Nanobody design against a bacterial DUSAM domain-containing protein

This site on a bacterial DUSAM domain-containing protein asks a binder to match two kinds of surface: helices that mix nonpolar and polar side chains, and an N-terminal stretch with exposed backbone. Covering the first favors hydrophobic contact, while burying the second calls for hydrogen bonds.

Target sequence: MPEHRTWHEIRELNRRVTDLGEPLVLTDENRALLTNTASEVAITPREVTQALQDDVSAAALLKEIAKRIRVGSRRLSRAITEAIKHQEAGDLDAARAPFLELLNVEVVPFYRELAQVQLDALDEP

Starting nanobody: QLQLVESGGGLVQAGGSMRLSCAASRNIFDYYMGWHRQAPGKQRELVAKILGGAIDYADSVKGRFTISRDNTKNTVYLQMNSLKVEDTAVYYCAALDIFDGPLYWGQGTQVTVSS

Folding the sequences together gives this model.
Amino acid sequence: MPEHRTWHEIRELNRRVTDLGEPLVLTDENRALLTNTASEVAITPREVTQALQDDVSAAALLKEIAKRIRVGSRRLSRAITEAIKHQEAGDLDAARAPFLELLNVEVVPFYRELAQVQLDALDEP
Amino acid sequence: QLQLVESGGGLVQAGGSMRLSCAASRNIFDYYMGWHRQAPGKQRELVAKILGGAIDYADSVKGRFTISRDNTKNTVYLQMNSLKVEDTAVYYCAALDIFDGPLYWGQGTQVTVSS
Repeated sequence: MPEHRTWHEIRELNRRVTDLGEPLVLTDENRALLTNTASEVAITPREVTQALQDDVSAAALLKEIAKRIRVGSRRLSRAITEAIKHQEAGDLDAARAPFLELLNVEVVPFYRELAQVQLDALDEP
Repeated sequence: QLQLVESGGGLVQAGGSMRLSCAASRNIFDYYMGWHRQAPGKQRELVAKILGGAIDYADSVKGRFTISRDNTKNTVYLQMNSLKVEDTAVYYCAALDIFDGPLYWGQGTQVTVSS
């Protein structure tokens, strides 16, 4: 299995702040959580530094981190679903297409890696 | 919370076959599912993993073990053939949610291969 990830905390923080309207408090703990998770979803240290200057931009950063996780995971899930249909139909070229398209648009390293693993499996049955 | 329950372990002679099952408490389509094992005095090691159509095996079990999943039954299987004494271990089912990343483990099932 891949190494353990801790995106649960950032997604729960986003739910509380964005969905439930709780204020985002920039404690040392929350600053570290935002900084570390942002790097995992391809947000640069410069962007993080800028965002952490005030509560409004920090909440926007939190929302962007959560969005990249949500969009990336849904994109991968859809790609796998579509690929399986083509694999079951015996059309391996069509099965590859969803992952190739994902790699054209996806920035999150984890989701890019998983898509590449799926492509490699189609090439090496 | 995702709960995983392994079954199918037991005693088997070398050269024999055994099938392990892992029943999940909910849909596993978006989970990276895997089997790990831990022999006495050793660290837990990956045996096999599956996500979508992608499958990977440890070198020590390639050609002998087959992982599969049935998403309609929320179940993952490990078919173990040509078993060796070295395969003796507690086998654990594992699941990694691709959305938020918590790693879930089952309680384990003992597999003992006698010579």

All structures and outcomes here are computed by a model, not measured. Numbering is sequential along each chain, not by an antibody scheme. Initially, the nanobody's CDR1 and CDR2 meet the helices around target I80 and Q118, while CDR3 reaches target W7 and R11. Each round mutates the current lead, beginning with this design.

1. F29N and G101W are made together. Binder F29 rests against target I80, T81 and I84, while G101 grazes target H4 and R5. The modelled interface deteriorates, and the variant cannot be placed reliably. Losing aromatic cover over two isoleucines is a plausible cause, but the tryptophan may contribute.

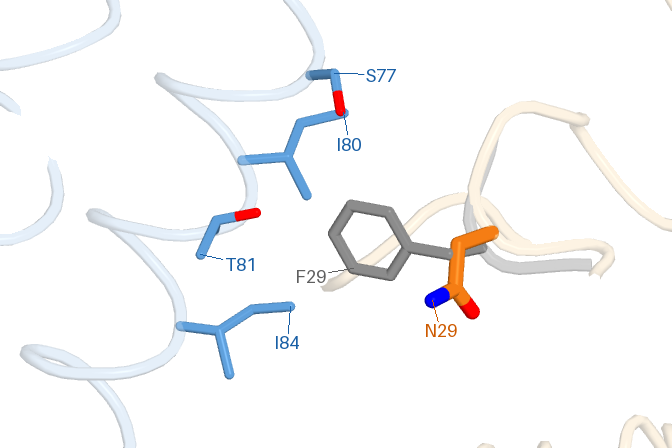
F29N overlaid on the earlier pose near target S77, I80, T81 and I84, with the old side chain gray, the new one orange and target residues blue. Throughout, dashed lines are the polar contacts of just the one model drawn; some don't hold up in repeat predictions, and the text doesn't count them.

2. D100E lengthens a CDR3 aspartate that pairs its backbone with target W7 and touches H8 and R11. The mutation is predicted to be harmless but no gain, and is not kept. Glutamate adds hydrogen bonding to target H8 and a salt bridge to R11, perhaps offset by the cost of ordering a longer side chain.

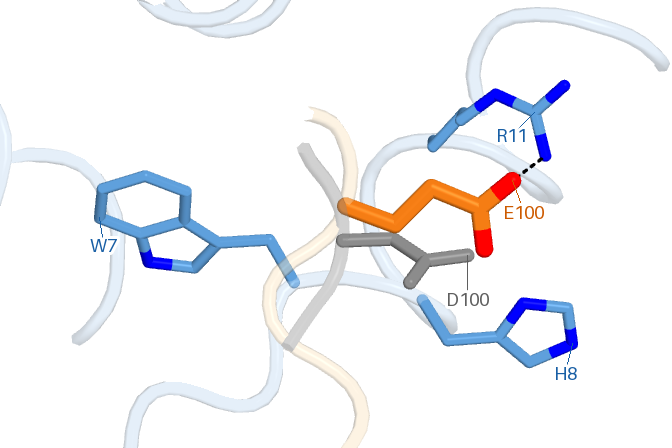
D100E beside target W7, H8 and R11.

3. Y32D replaces a CDR1 ring lying against target M1, P2 and L114, while D100R reverses the charge beside target R11. The pair is expected to hurt. No dependable pose emerges, but a carboxylate near nonpolar groups and repulsion between arginines are both possible costs.

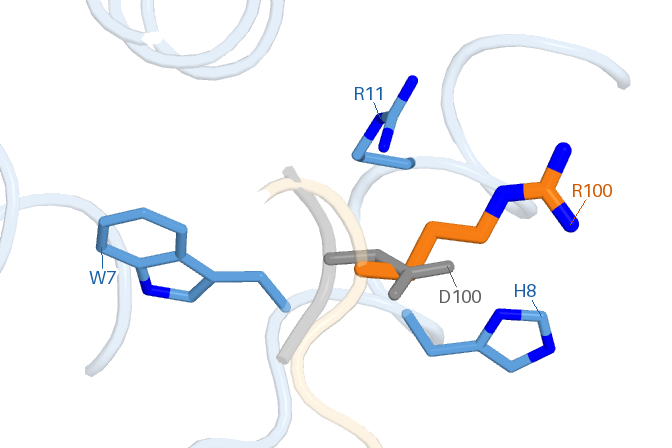
D100R overlaid on the earlier pose, with target W7, H8 and R11.

4. G53L adds a side chain to a CDR2 glycine whose backbone hydrogen-bonds to target Q118. The modelled interface improves, and this becomes the current lead. Leucine keeps that bond and reaches target I84, Q87 and L122. The added nonpolar burial apparently outweighs losses elsewhere, including the backbone bond from binder I98 to target Y111.

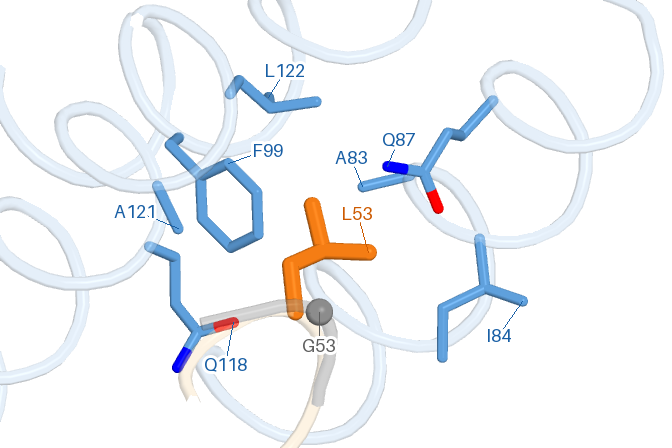
G53L among target I84, Q87, Q118 and L122.

5. L51N is combined with A95V. Binder L51 contacts target I80 and L114 and bonds through its backbone to Q118; binder A95 has no consistent partner. The pair is predicted to destabilize the complex greatly, leaving the pose uncertain. Asparagine probably suits the hydrophobic patch poorly, though valine could also disturb the base of CDR3.

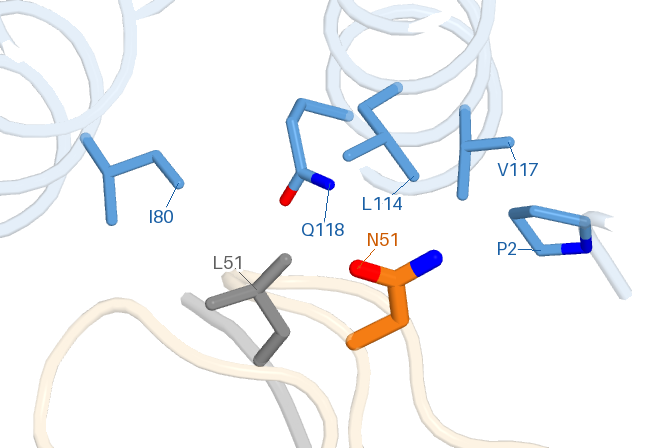
L51N near target I80, L114, V117 and Q118.

6. L53W enlarges the leucine lying against target I84, Q87 and L122. This is computed to be unfavorable. Tryptophan retains those partners and the bond to target Q118, and adds target A83 and F99, so the contacts alone do not explain the result. The rigid ring may be too bulky to fit comfortably.

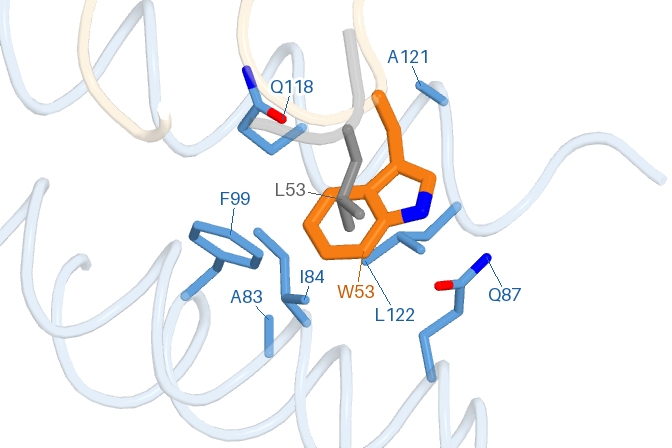
L53W among target A83, I84, Q87, F99 and L122.

7. D100T and G101R alter neighbors in CDR3. In the current lead, D100 touches target W7 and bonds to the backbone of W7 and H8, while G101 has no lasting contact. The modelled interface improves greatly, and both mutations are carried forward. T100 pairs backbones with target W7 and touches W7 and R11. R101 lies against target H4, W7 and F110, bonds to the R5 backbone and forms a salt bridge with E40. Arginine seems well matched to this aromatic and acidic setting, although this round cannot divide the credit.

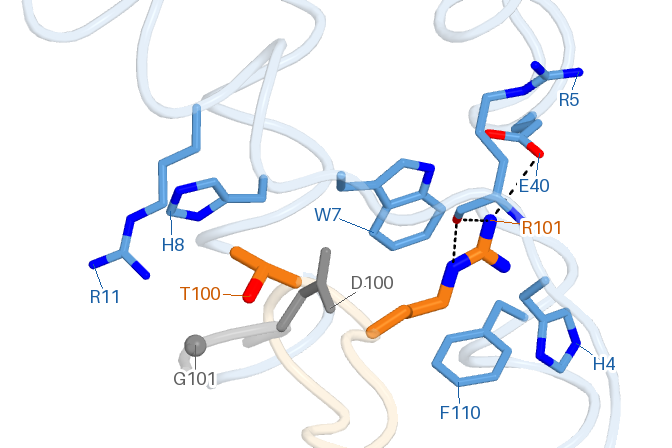
D100T and G101R with target H4, R5, W7, R11, E40 and F110.

8. P102V replaces a CDR3 proline that only brushes target T6. It is predicted to stabilize the complex and joins the current lead. Valine settles against T6, although binder F99 loses a backbone bond to target Y111 and binder T100 loses its packing against W7. Closer contact or a less constrained backbone may explain the gain.

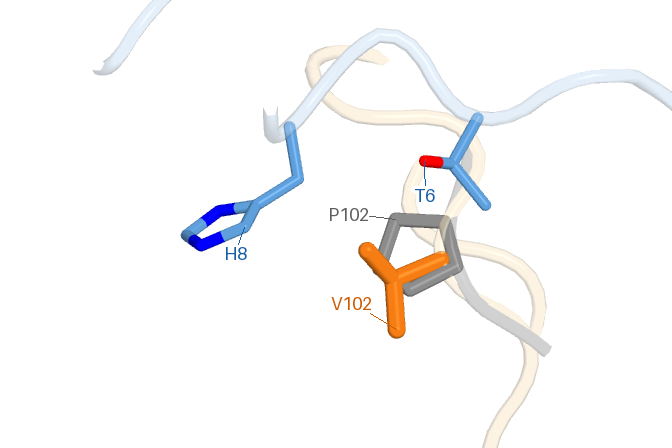
P102V beside target T6 and H8.

9. L53S and L96K exchange two leucines for polar residues. Binder L53 covers target A83, I84 and L122, whereas L96 skims target M1 and F110. The combination is expected to hurt badly, and its placement is unreliable. Serine probably gives up hydrophobic burial, and lysine may bring charge into nonpolar surroundings.

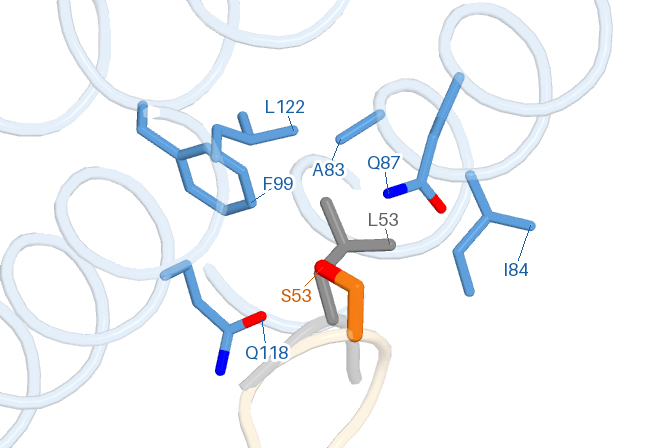
L53S overlaid on the earlier pose, near target A83, I84, Q118 and L122.

10. L53M comes with I98R. Binder L53 meets target A83, I84 and L122; I98 touches target L114 and bonds through its backbone to Y111. Together they are predicted to be harmful. Methionine trades target I84 for Q87 and F99, while arginine adds target L76 and hydrogen bonds to S77 and the S73 backbone. Binder F29 also loses target I84, and binder F99 loses I69. Poorer nonpolar packing may outweigh the new bonds, but neither mutation is isolated.

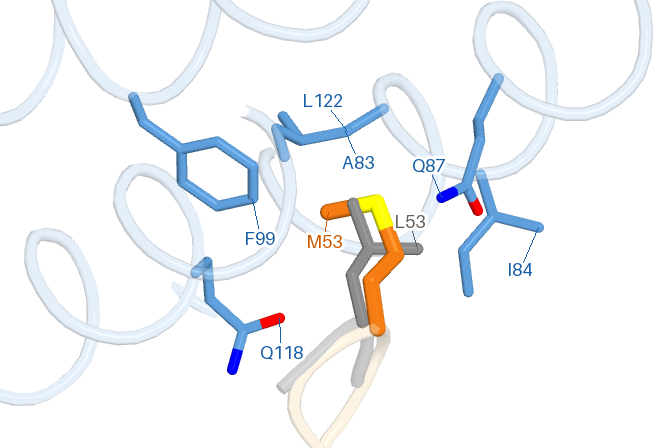
L53M among target A83, I84, Q87, F99 and L122.

11. R101G removes the side chain that engages target H4, R5, W7, E40 and F110. The modelled interface deteriorates sharply. Glycine makes only a backbone bond to target H4, and the binder's hold on target M1 shifts. Because T100 remains, this reversal indicates that the arginine itself matters greatly.

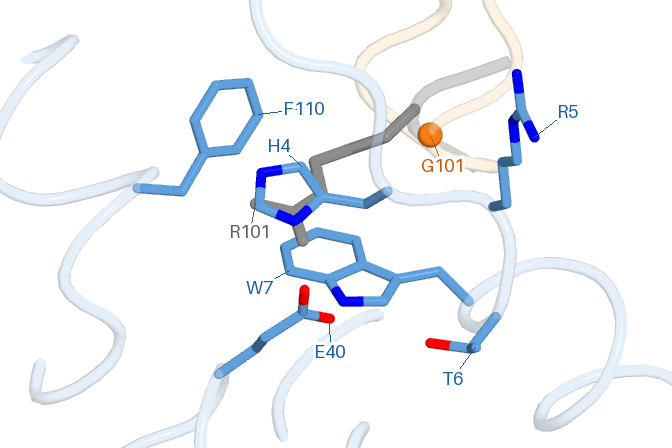
R101G with target H4, R5, W7, E40 and F110.

12. G52H puts a ring on a CDR2 glycine in faint contact with target I80 and Q118. The result is computed to be highly unfavorable. The nanobody adopts a different pose, with histidine against target W7, S73, F110 and Y111 and hydrogen-bonded to Y111. The original arrangement probably has no room for it.

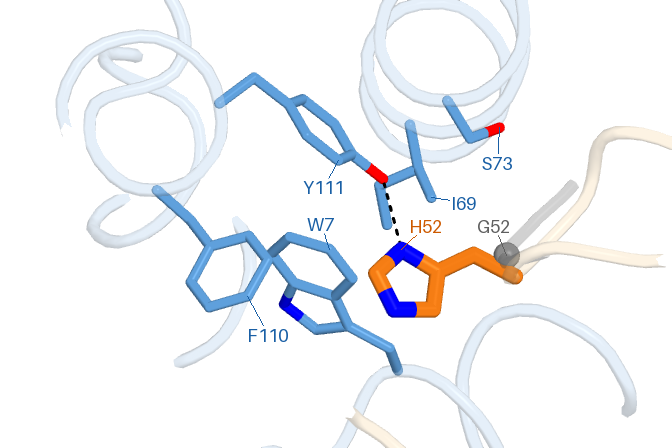
G52H with the old binder laid onto the new pose, near target W7, S73, F110 and Y111.

13. V102I slightly extends the valine resting on target T6. The modelled interface is essentially unchanged in quality, so valine stays. Isoleucine contacts target H8 instead, suggesting an even trade between two branched side chains.

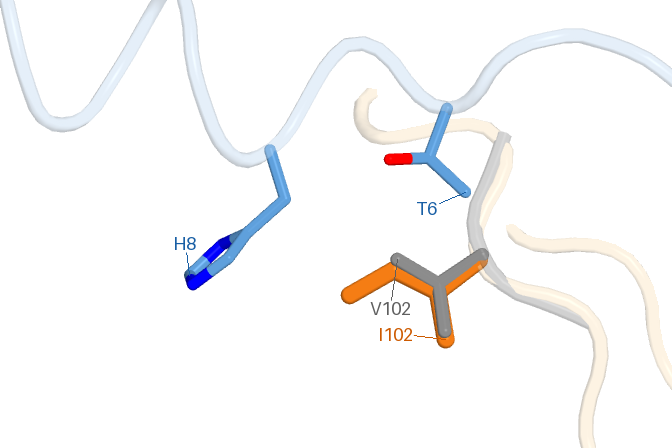
V102I beside target T6 and H8.

14. R101I substitutes a hydrocarbon for the arginine that lies among the target's rings and bonds to R5 and E40. It is predicted to destabilize the complex. Isoleucine still meets target W7 and F110 but loses H4 and both polar links, while binder F99 loses target I69 and R70. Nonpolar contact seems to replace only part of arginine's contribution.

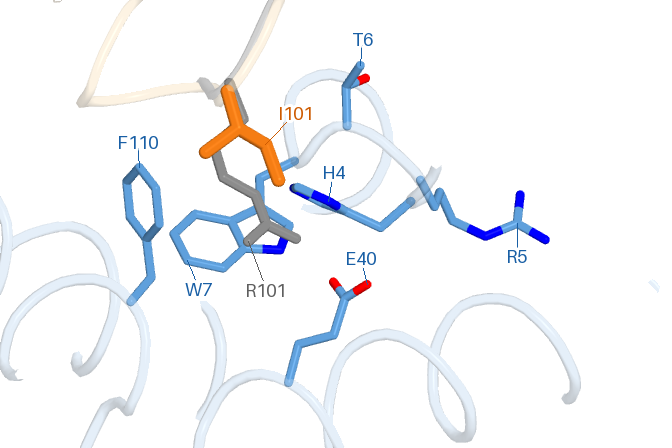
R101I with target H4, R5, W7, E40 and F110.

15. A54S is paired with R101G. Binder A54 sits against target V117 and Q118, and R101 occupies the site around target W7 and E40. The pair is predicted to be very harmful. Serine keeps only target V117, and glycine only a backbone bond to H4. Removing arginine alone has a similarly large effect, so serine's role is unresolved.

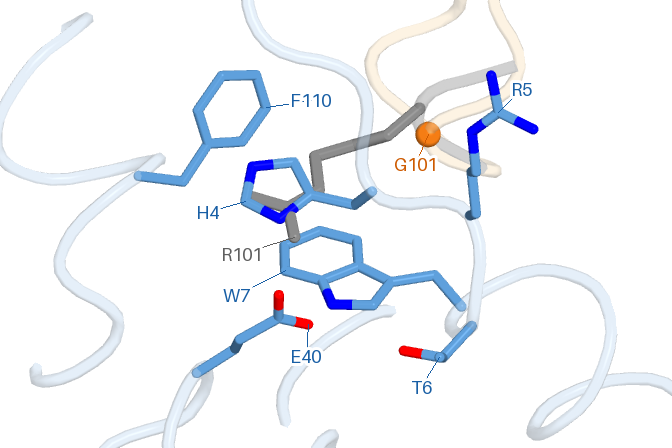
R101G near target H4, T6, W7, E40 and F110.

16. R101S puts a short hydroxyl side chain where arginine spans target H4, R5, W7, E40 and F110. This is expected to hurt severely. Only contact with target W7 survives. Polarity alone appears insufficient without the length to reach E40 or the bulk to cover F110.

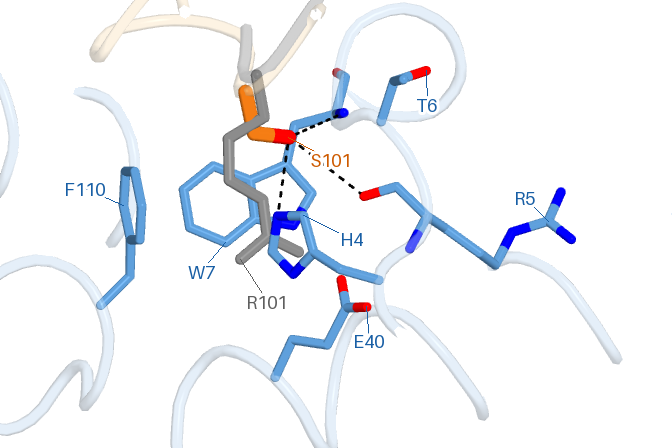
R101S with target H4, R5, W7, E40 and F110.

The best design is the lead from round 8, carrying G53L, D100T, G101R and P102V. Its modelled interface is confidently placed and greatly improved over the start.

Final nanobody: QLQLVESGGGLVQAGGSMRLSCAASRNIFDYYMGWHRQAPGKQRELVAKILGLAIDYADSVKGRFTISRDNTKNTVYLQMNSLKVEDTAVYYCAALDIFTRVLYWGQGTQVTVSS

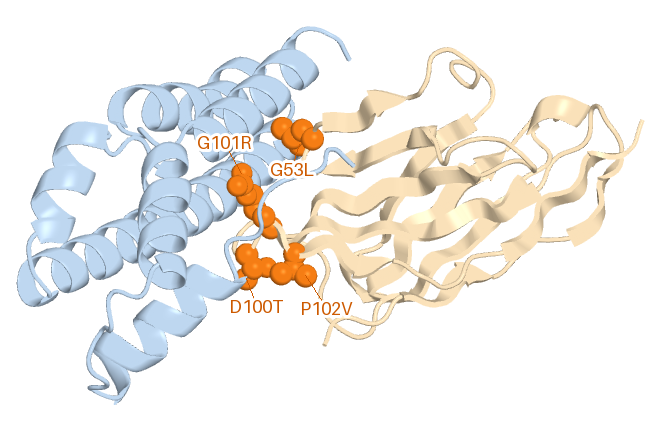
The final complex, with the target pale blue, the binder pale orange and the side chains that differ from the start as orange spheres.

The predictions favor two anchors on the binder. One is arginine at 101, which combines contact with target H4, W7 and F110 with bonds to R5 and E40; isoleucine falls short, and glycine and serine fall much further. The other is leucine at 53, against target A83, I84 and L122, which outperforms both glycine and tryptophan. Valine or isoleucine suits binder position 102. Threonine at 100 maintains backbone pairing with target W7, though its separate benefit is untested.

The predictions also favor keeping glycine over a bulky histidine at binder position 52. More tentatively, because the evidence comes from paired mutations, they favor retaining the aromatic or aliphatic side chains of binder F29, Y32, L51, L96 and I98, and avoiding small polar or charged replacements there.